The target is an HPt (histidine phosphotransfer) domain-containing protein from an unclassified Brevundimonas, and the sequence used may be just one domain of it. The site is a mostly helical surface, approached here by a 90-residue minibinder.

Target sequence: MTDPIATLRSLFVERCRDDVRDIRRLRERSDMDGLCAIVHRLAGAAGSFGFPDISRAALIVDQHIRYDHEIPEADMERLLALLVELSTATASPPVKGPSTGIG

Starting binder: GPEGLTRAERFAYIYRDLLIYAGKAKALVDEARASGDDSPRGRRKLRTLEAAHGLFRRIIRAFENGRADPYLDIPFEPKSVFDFVMDVTA

In silico complex, binder last:
Amino acid sequence: MTDPIATLRSLFVERCRDDVRDIRRLRERSDMDGLCAIVHRLAGAAGSFGFPDISRAALIVDQHIRYDHEIPEADMERLLALLVELSTATASPPVKGPSTGIG
Amino acid sequence: GPEGLTRAERFAYIYRDLLIYAGKAKALVDEARASGDDSPRGRRKLRTLEAAHGLFRRIIRAFENGRADPYLDIPFEPKSVFDFVMDVTA
Repeated sequence: MTDPIATLRSLFVERCRDDVRDIRRLRERSDMDGLCAIVHRLAGAAGSFGFPDISRAALIVDQHIRYDHEIPEADMERLLALLVELSTATASPPVKGPSTGIG
Repeated sequence: GPEGLTRAERFAYIYRDLLIYAGKAKALVDEARASGDDSPRGRRKLRTLEAAHGLFRRIIRAFENGRADPYLDIPFEPKSVFDFVMDVTA
């Protein structure tokens, strides 16, 4: 009946709405550990659900946190823009499987 | 995996993890079914665990049968998917 991929992808998109809110809050509070946790999860999971642009953007931020102990503003803004776009464009799910186009 | 690995080498690493996390997901499905929790939250948890198990099994079957599957061509990370599922079903 329901495709397992579609089920999990829908939950991921739903969580991304929470992530936008949480990232904004954590940035206001300068909570680096909280930001790292969200960004790391996105880097690991987004590609698996068919959002490689989000995965790549999150990985860039994740690597800067890990190796430079900082979050470049431009990279975080790009990640946020992708999350906001996904969260507001719910009527146009990506093509099943490997991502195309965005990256 | 590093970009230096072939597609087959990356799949070998992923296949081991797929087996591990499919097993963990199956155990959680069995546990959730045995709990008898028919609440809306319990039913959502079960559906989510079943979806995770089903996804892992789909990819495992593609590996084992030599069949094409779009998920064989992406950097699929079974642990990251499993961890996401644990987070949203907590």

All structures and outcomes here were computed, and none was checked by experiment. Each variant was built on the current lead, meaning the best design up to that point. Residues belong to the binder unless marked as the target's.

## Variant 1: G1P/T48I

G1, at the N-terminus, had no stable target contact, while T48 in helix 2 rested against target L11. The calculation strongly favored the pair, which became the current lead.

P1 made no contact either, and I48 stayed on target L11. Elsewhere, E3 gained a hydrogen bond to target Y67, L55 reached target F49, and R58 reached target P4. Isoleucine plausibly suits a leucine neighbor better than polar threonine does, but neither mutation was tested alone.

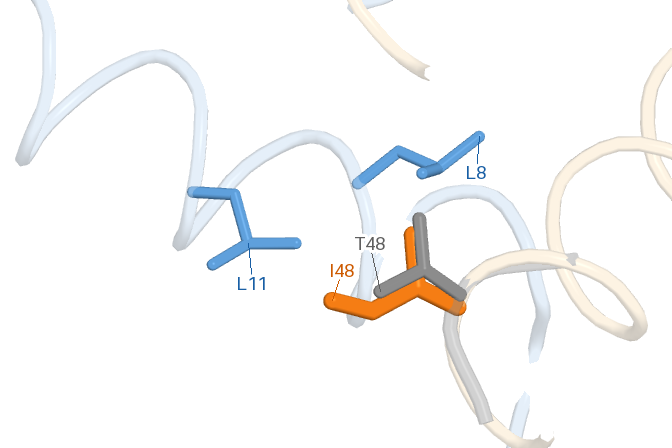
T48I beside target L8 and L11, with the old side chain gray, the new one orange and target residues blue. Only one of the repeated predictions is pictured each time, with dashes for its possible hydrogen bonds; the text follows the consensus of the predictions, so the two can differ.

## Variant 2: I59Q

I59 in helix 2 only grazed target S48. Glutamine was strongly disfavored. It found no lasting partner, the binder shifted, and L55, R58 and Y71 each lost a contact. The isoleucine may support the binder's own packing.

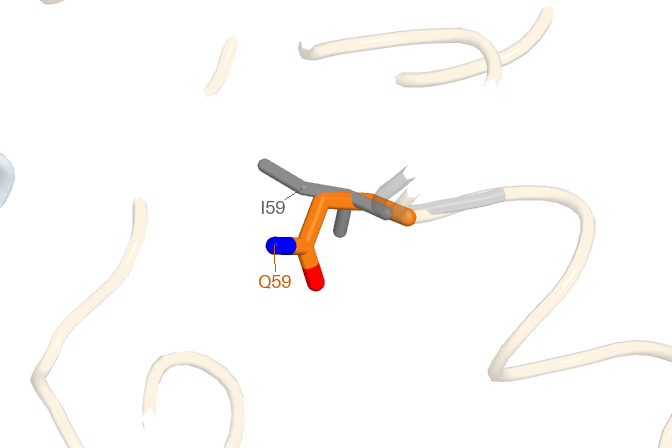
I59Q, with the old binder superimposed on the new placement and no target residue near enough to draw.

## Variant 3: D73L/E77I

D73 in helix 3 brushed target R56. Loop residue E77 hydrogen-bonded to target H40 and lay against target G44, sharing a backbone hydrogen bond with it. The calculation disfavored this combination by a wide margin.

L73 had no steady contact, and I77 stayed against target G44 without either hydrogen bond. Losing that polar anchor is a likely cost, though D73L may have contributed.

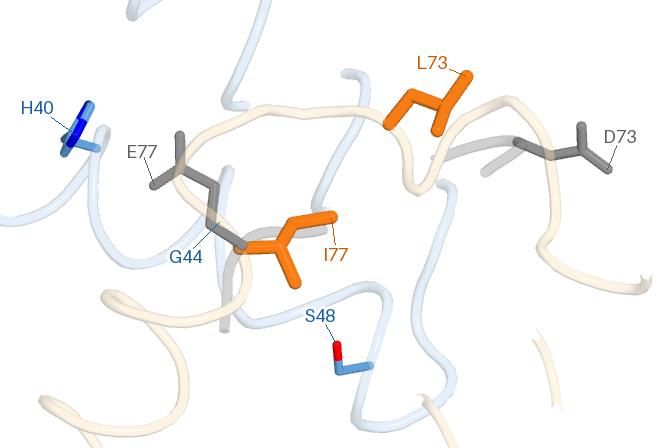
E77I and D73L, with target H40, G44 and S48.

## Variant 4: I74W/S80Y

Loop residue I74 touched target G47 and P52, and S80 in helix 4 sat against target R41, G44 and A45. Together, the mutations were heavily disfavored.

W74 met target G50 and P52, while Y80 kept target G44 and A45 but lost R41. The contacts gained in variant 1 disappeared, suggesting that the bulky rings disturbed a close fit.

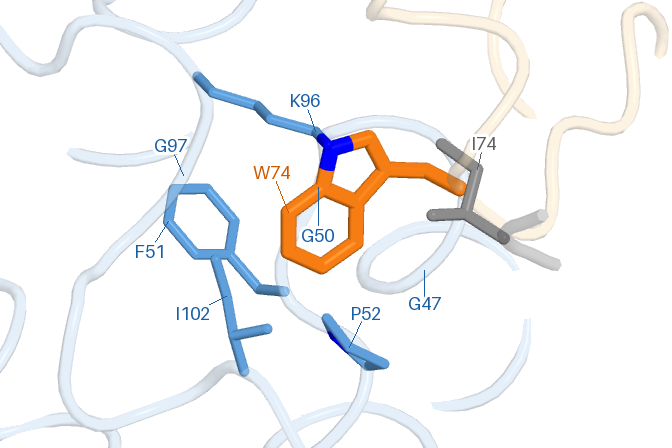
I74W near target G47, G50, F51 and P52, with the old binder superimposed.

## Variant 5: P70N

P70 in helix 3 had no consistent target contact. The calculation was essentially indifferent to the swap, and the lead stayed. N70 found no partner either, as might be expected of a position contributing little to the interface.

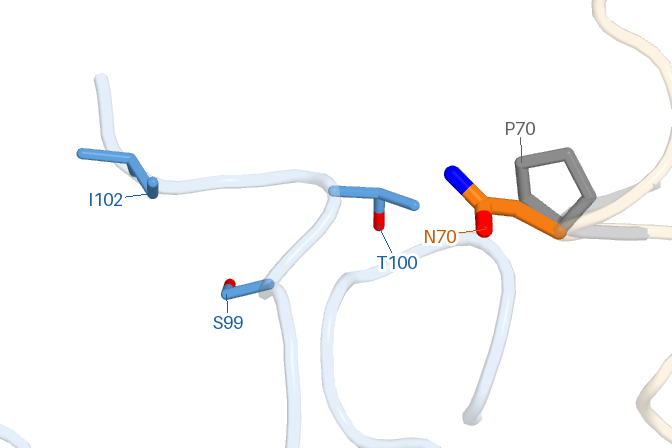
P70N, with target S99, T100 and I102.

## Variant 6: R44S

R44 in helix 2 had formed a salt bridge with target E14 at the start, but in the current lead it only skimmed target L11. Serine proved strongly disfavored.

S44 made no stable contact, and the binder moved, gaining contacts with target I5, G44 and S48 but losing those from variant 1. The arginine's marginal contact does not explain so large an effect.

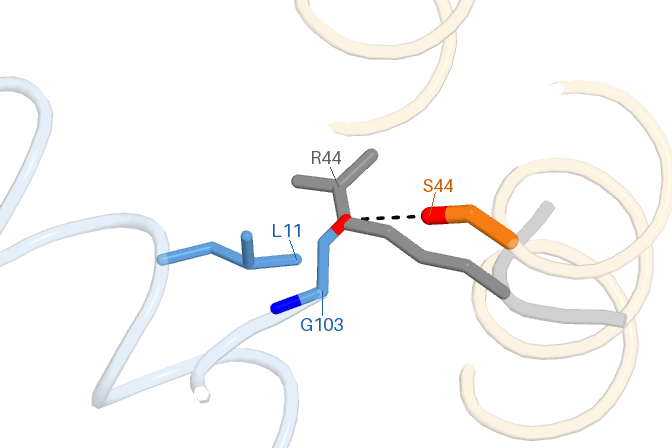
R44S, with target L11 and G103.

## Variant 7: E77D/D87E

E77 held target H40 and G44, and D87 in helix 4 formed a salt bridge with target R15. Both swaps preserved charge, yet the calculation strongly disfavored them as a pair.

D77 exchanged its partners for a backbone hydrogen bond to target S48, and E87 paired with target R41 instead of R15. Side-chain length probably matters at one or both positions.

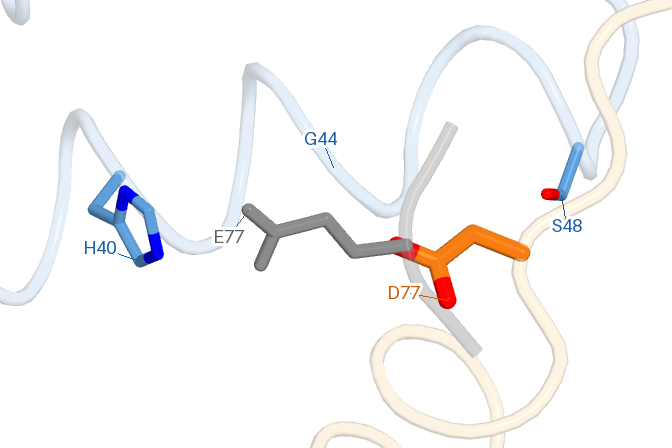
E77D, with target H40, G44 and S48.

## Variant 8: R58F/S80L

R58 in helix 2 made a salt bridge with target D3 and leaned on target P4 and I5. S80 nestled against target R41, G44 and A45. This variant was also heavily disfavored.

Neither new residue kept a steady contact. Phenylalanine cannot replace a charge pair, and leucine may be too large for the serine's space, but their effects were not separated.

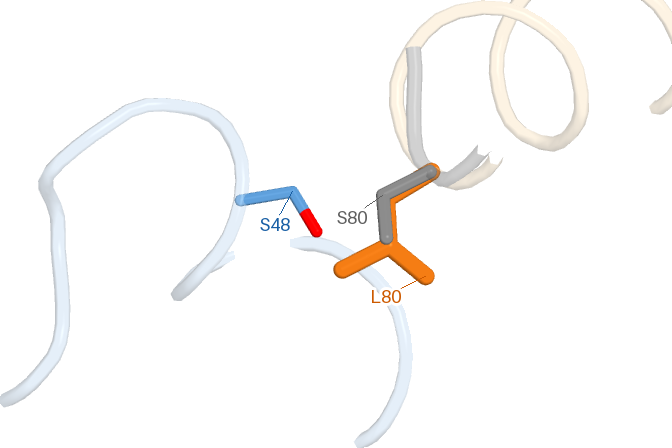
S80L and target S48, with the old binder superimposed.

## Variant 9: F84D

F84 in helix 4 sat among target L11, F12, R15 and F49. The calculation strongly disfavored aspartate, and the binder could no longer be placed reliably. Putting a small charged group where a ring had filled a largely hydrophobic patch probably removed a central anchor.

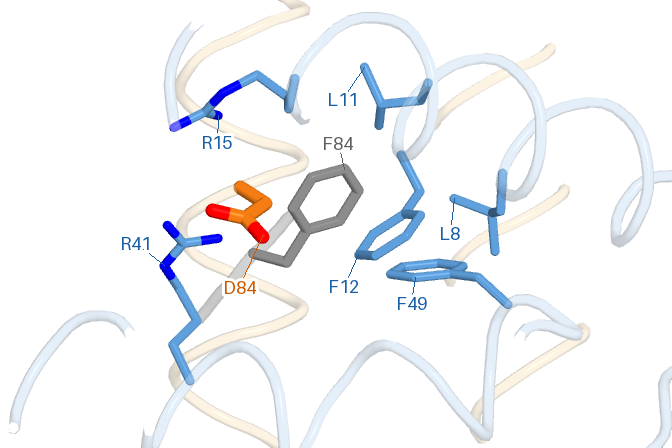
F84D, with target L8, L11, F12, R15, R41 and F49.

## Variant 10: L55R

L55 in helix 2 contacted target I5, L8 and F49. Arginine came out about neutral and was not carried forward.

R55 kept target I5 and L8, lost F49, and hydrogen-bonded to the backbone of target S48. Its aliphatic stem apparently stood in for leucine, with the new bond perhaps offsetting lost packing.

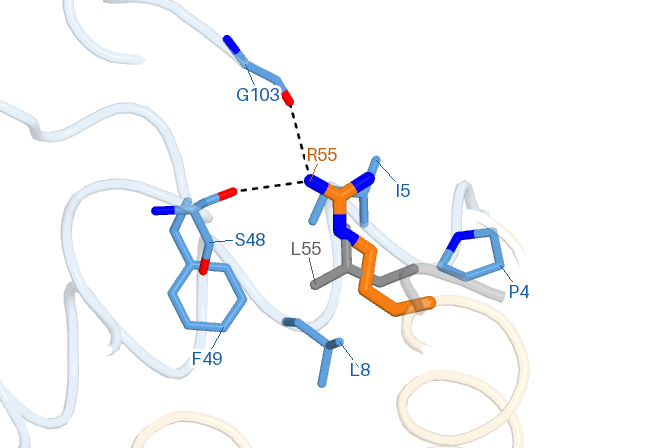
L55R, with target P4, I5, L8, S48 and F49.

## Variant 11: L55F

The same leucine, against target I5, L8 and F49, was changed to phenylalanine. The calculation favored this, and it joined G1P/T48I in the current lead.

F55 retained those partners and added target S48, while V85 gained contact with target L8. The larger ring likely filled this hydrophobic surface more completely.

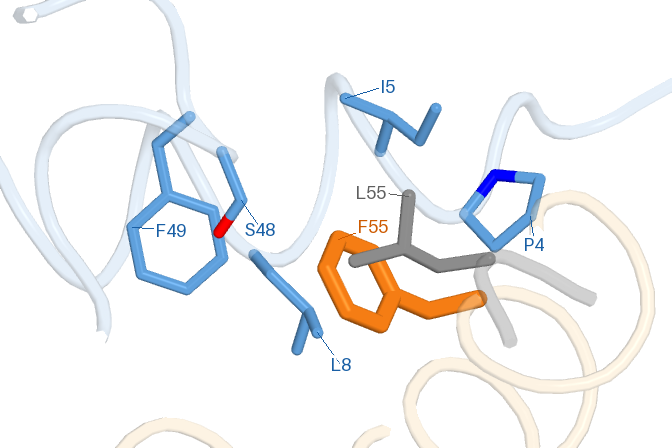
L55F, with target P4, I5, L8, S48 and F49.

## Variant 12: V81H

V81 in helix 4 lay against target A45 and F49. Histidine was disfavored by a large margin.

H81 hydrogen-bonded to target S48 and still touched target F49, but F55 lost target L8 and F49. The bigger, more polar side chain seems to have disrupted neighboring packing worth more than the added bond.

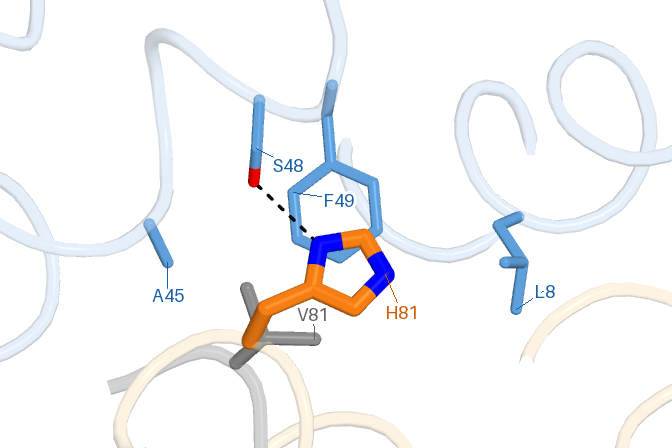
V81H, with target L8, A45, S48 and F49.

## Variant 13: Y71M

Y71 in helix 3 rested on target S48. Methionine was neither favored nor disfavored, so tyrosine stayed. M71 made the same contact, although V85 lost target L8. The aromatic ring appears dispensable here.

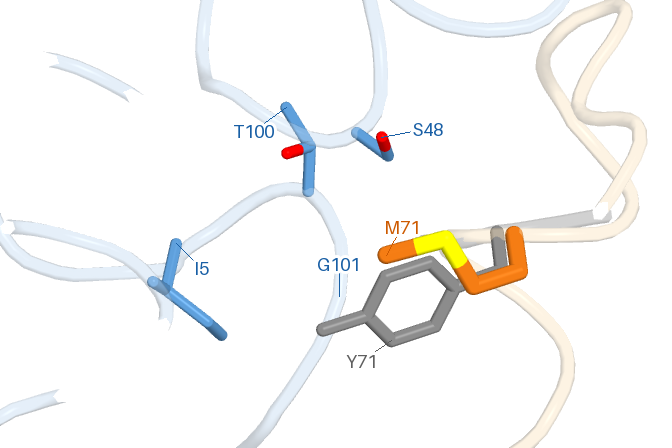
Y71M, with target I5, S48, T100 and G101.

## Variant 14: I48A/E77Q

I48 contacted target L11, and E77 was hydrogen-bonded to target H40 and G44. The calculation strongly disfavored the double mutation.

A48 only grazed target L8 and L11, Q77 barely reached target S48, and F55 lost target S48 and F49. Reduced hydrophobic bulk, the lost loop anchor, or both could be responsible.

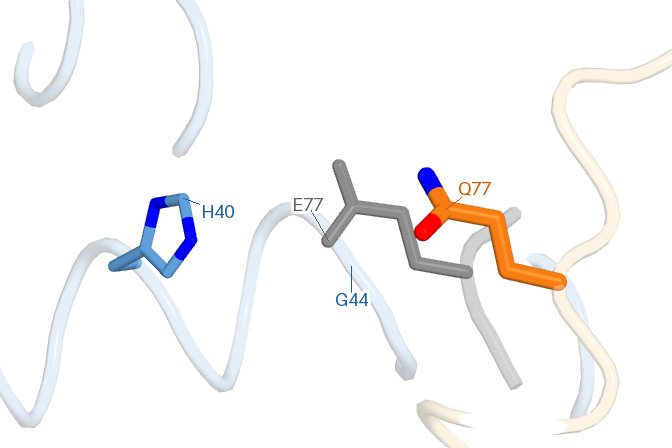
E77Q, with target H40 and G44.

## Variant 15: D83N

D83 in helix 4 made only glancing contact with target R41. Its amide counterpart was disfavored. N83 had no regular partner, and E3, F55 and I74 each lost a contact. The negative charge may have offered a longer-range attraction to the target arginine.

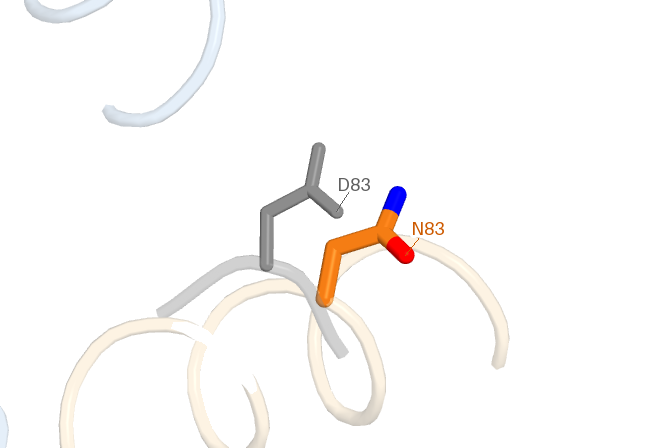
D83N, with no target residue near enough to draw.

## Variant 16: I74W/E77V

In the current lead, I74 touched target G47, while E77 engaged target H40 and G44. The calculation disfavored the pair.

W74 reached target P52 and S99, V77 made only a backbone hydrogen bond to target S48, and P75 lost target S55 and L59. The loop probably sat less well, though neither mutation can be singled out.

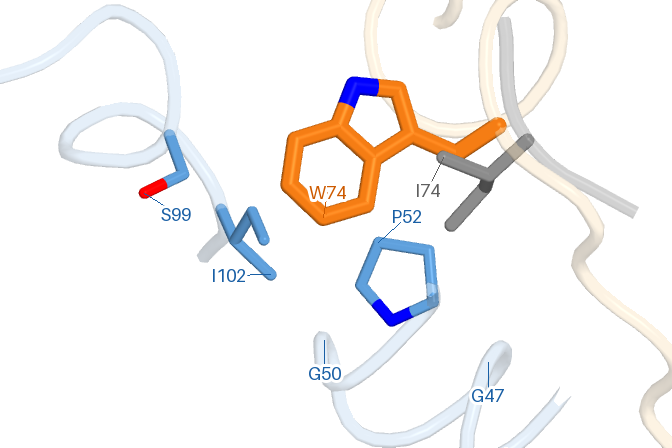
I74W near target G47, G50, P52 and S99, with the old binder superimposed.

## Variant 17: P75M

Loop residue P75 lay against target S55 and L59. Methionine was disfavored. M75 kept target L59 and traded target S55 for A43, while S80 lost target R41. Proline's rigidity may help shape this loop.

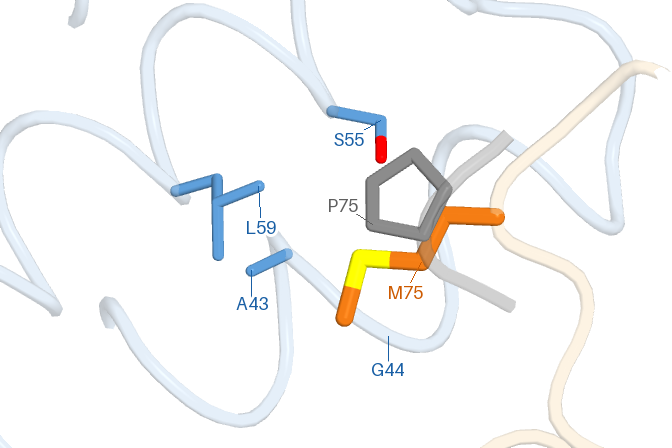
P75M, with target A43, G44, S55 and L59.

## What the predictions favor

The best design overall was G1P/T48I/L55F. It was strongly favored over the start, and its interface was predicted with confidence.

Final binder: PPEGLTRAERFAYIYRDLLIYAGKAKALVDEARASGDDSPRGRRKLRILEAAHGFFRRIIRAFENGRADPYLDIPFEPKSVFDFVMDVTA

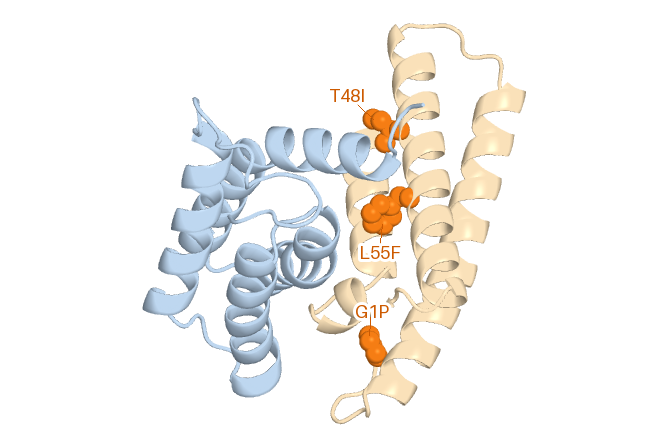
The final complex, with the target pale blue, the binder pale orange and side chains that differ from the start as orange spheres.

The predictions favor hydrophobic coverage of target I5, L8, L11, F12 and F49. That means an aromatic ring at binder position 84, a compact valine at 81 and probably isoleucine at 48, with A51 and V85 alongside. At 55, phenylalanine was preferred to leucine or arginine.

Around target G44, they favor a close fit, with a small serine at 80, isoleucine at 74, proline at 75 and glutamate at 77 reaching target H40. At the edges, R58 pairs with target D3, D87 with target R15 and R41, and E3 hydrogen-bonds to target Y67. Positions 48, 58, 74, 77, 80 and 87 were changed only in pairs, so those preferences are less certain.

The calculations argue against aspartate at 84, histidine at 81, extra bulk at 74 or 80, and replacing E77. Positions 70 and 71 tolerated the swaps tried, but light contact was no guarantee of freedom: R44, I59 and D83 hardly touched the target, yet mutating each worsened the predicted interface.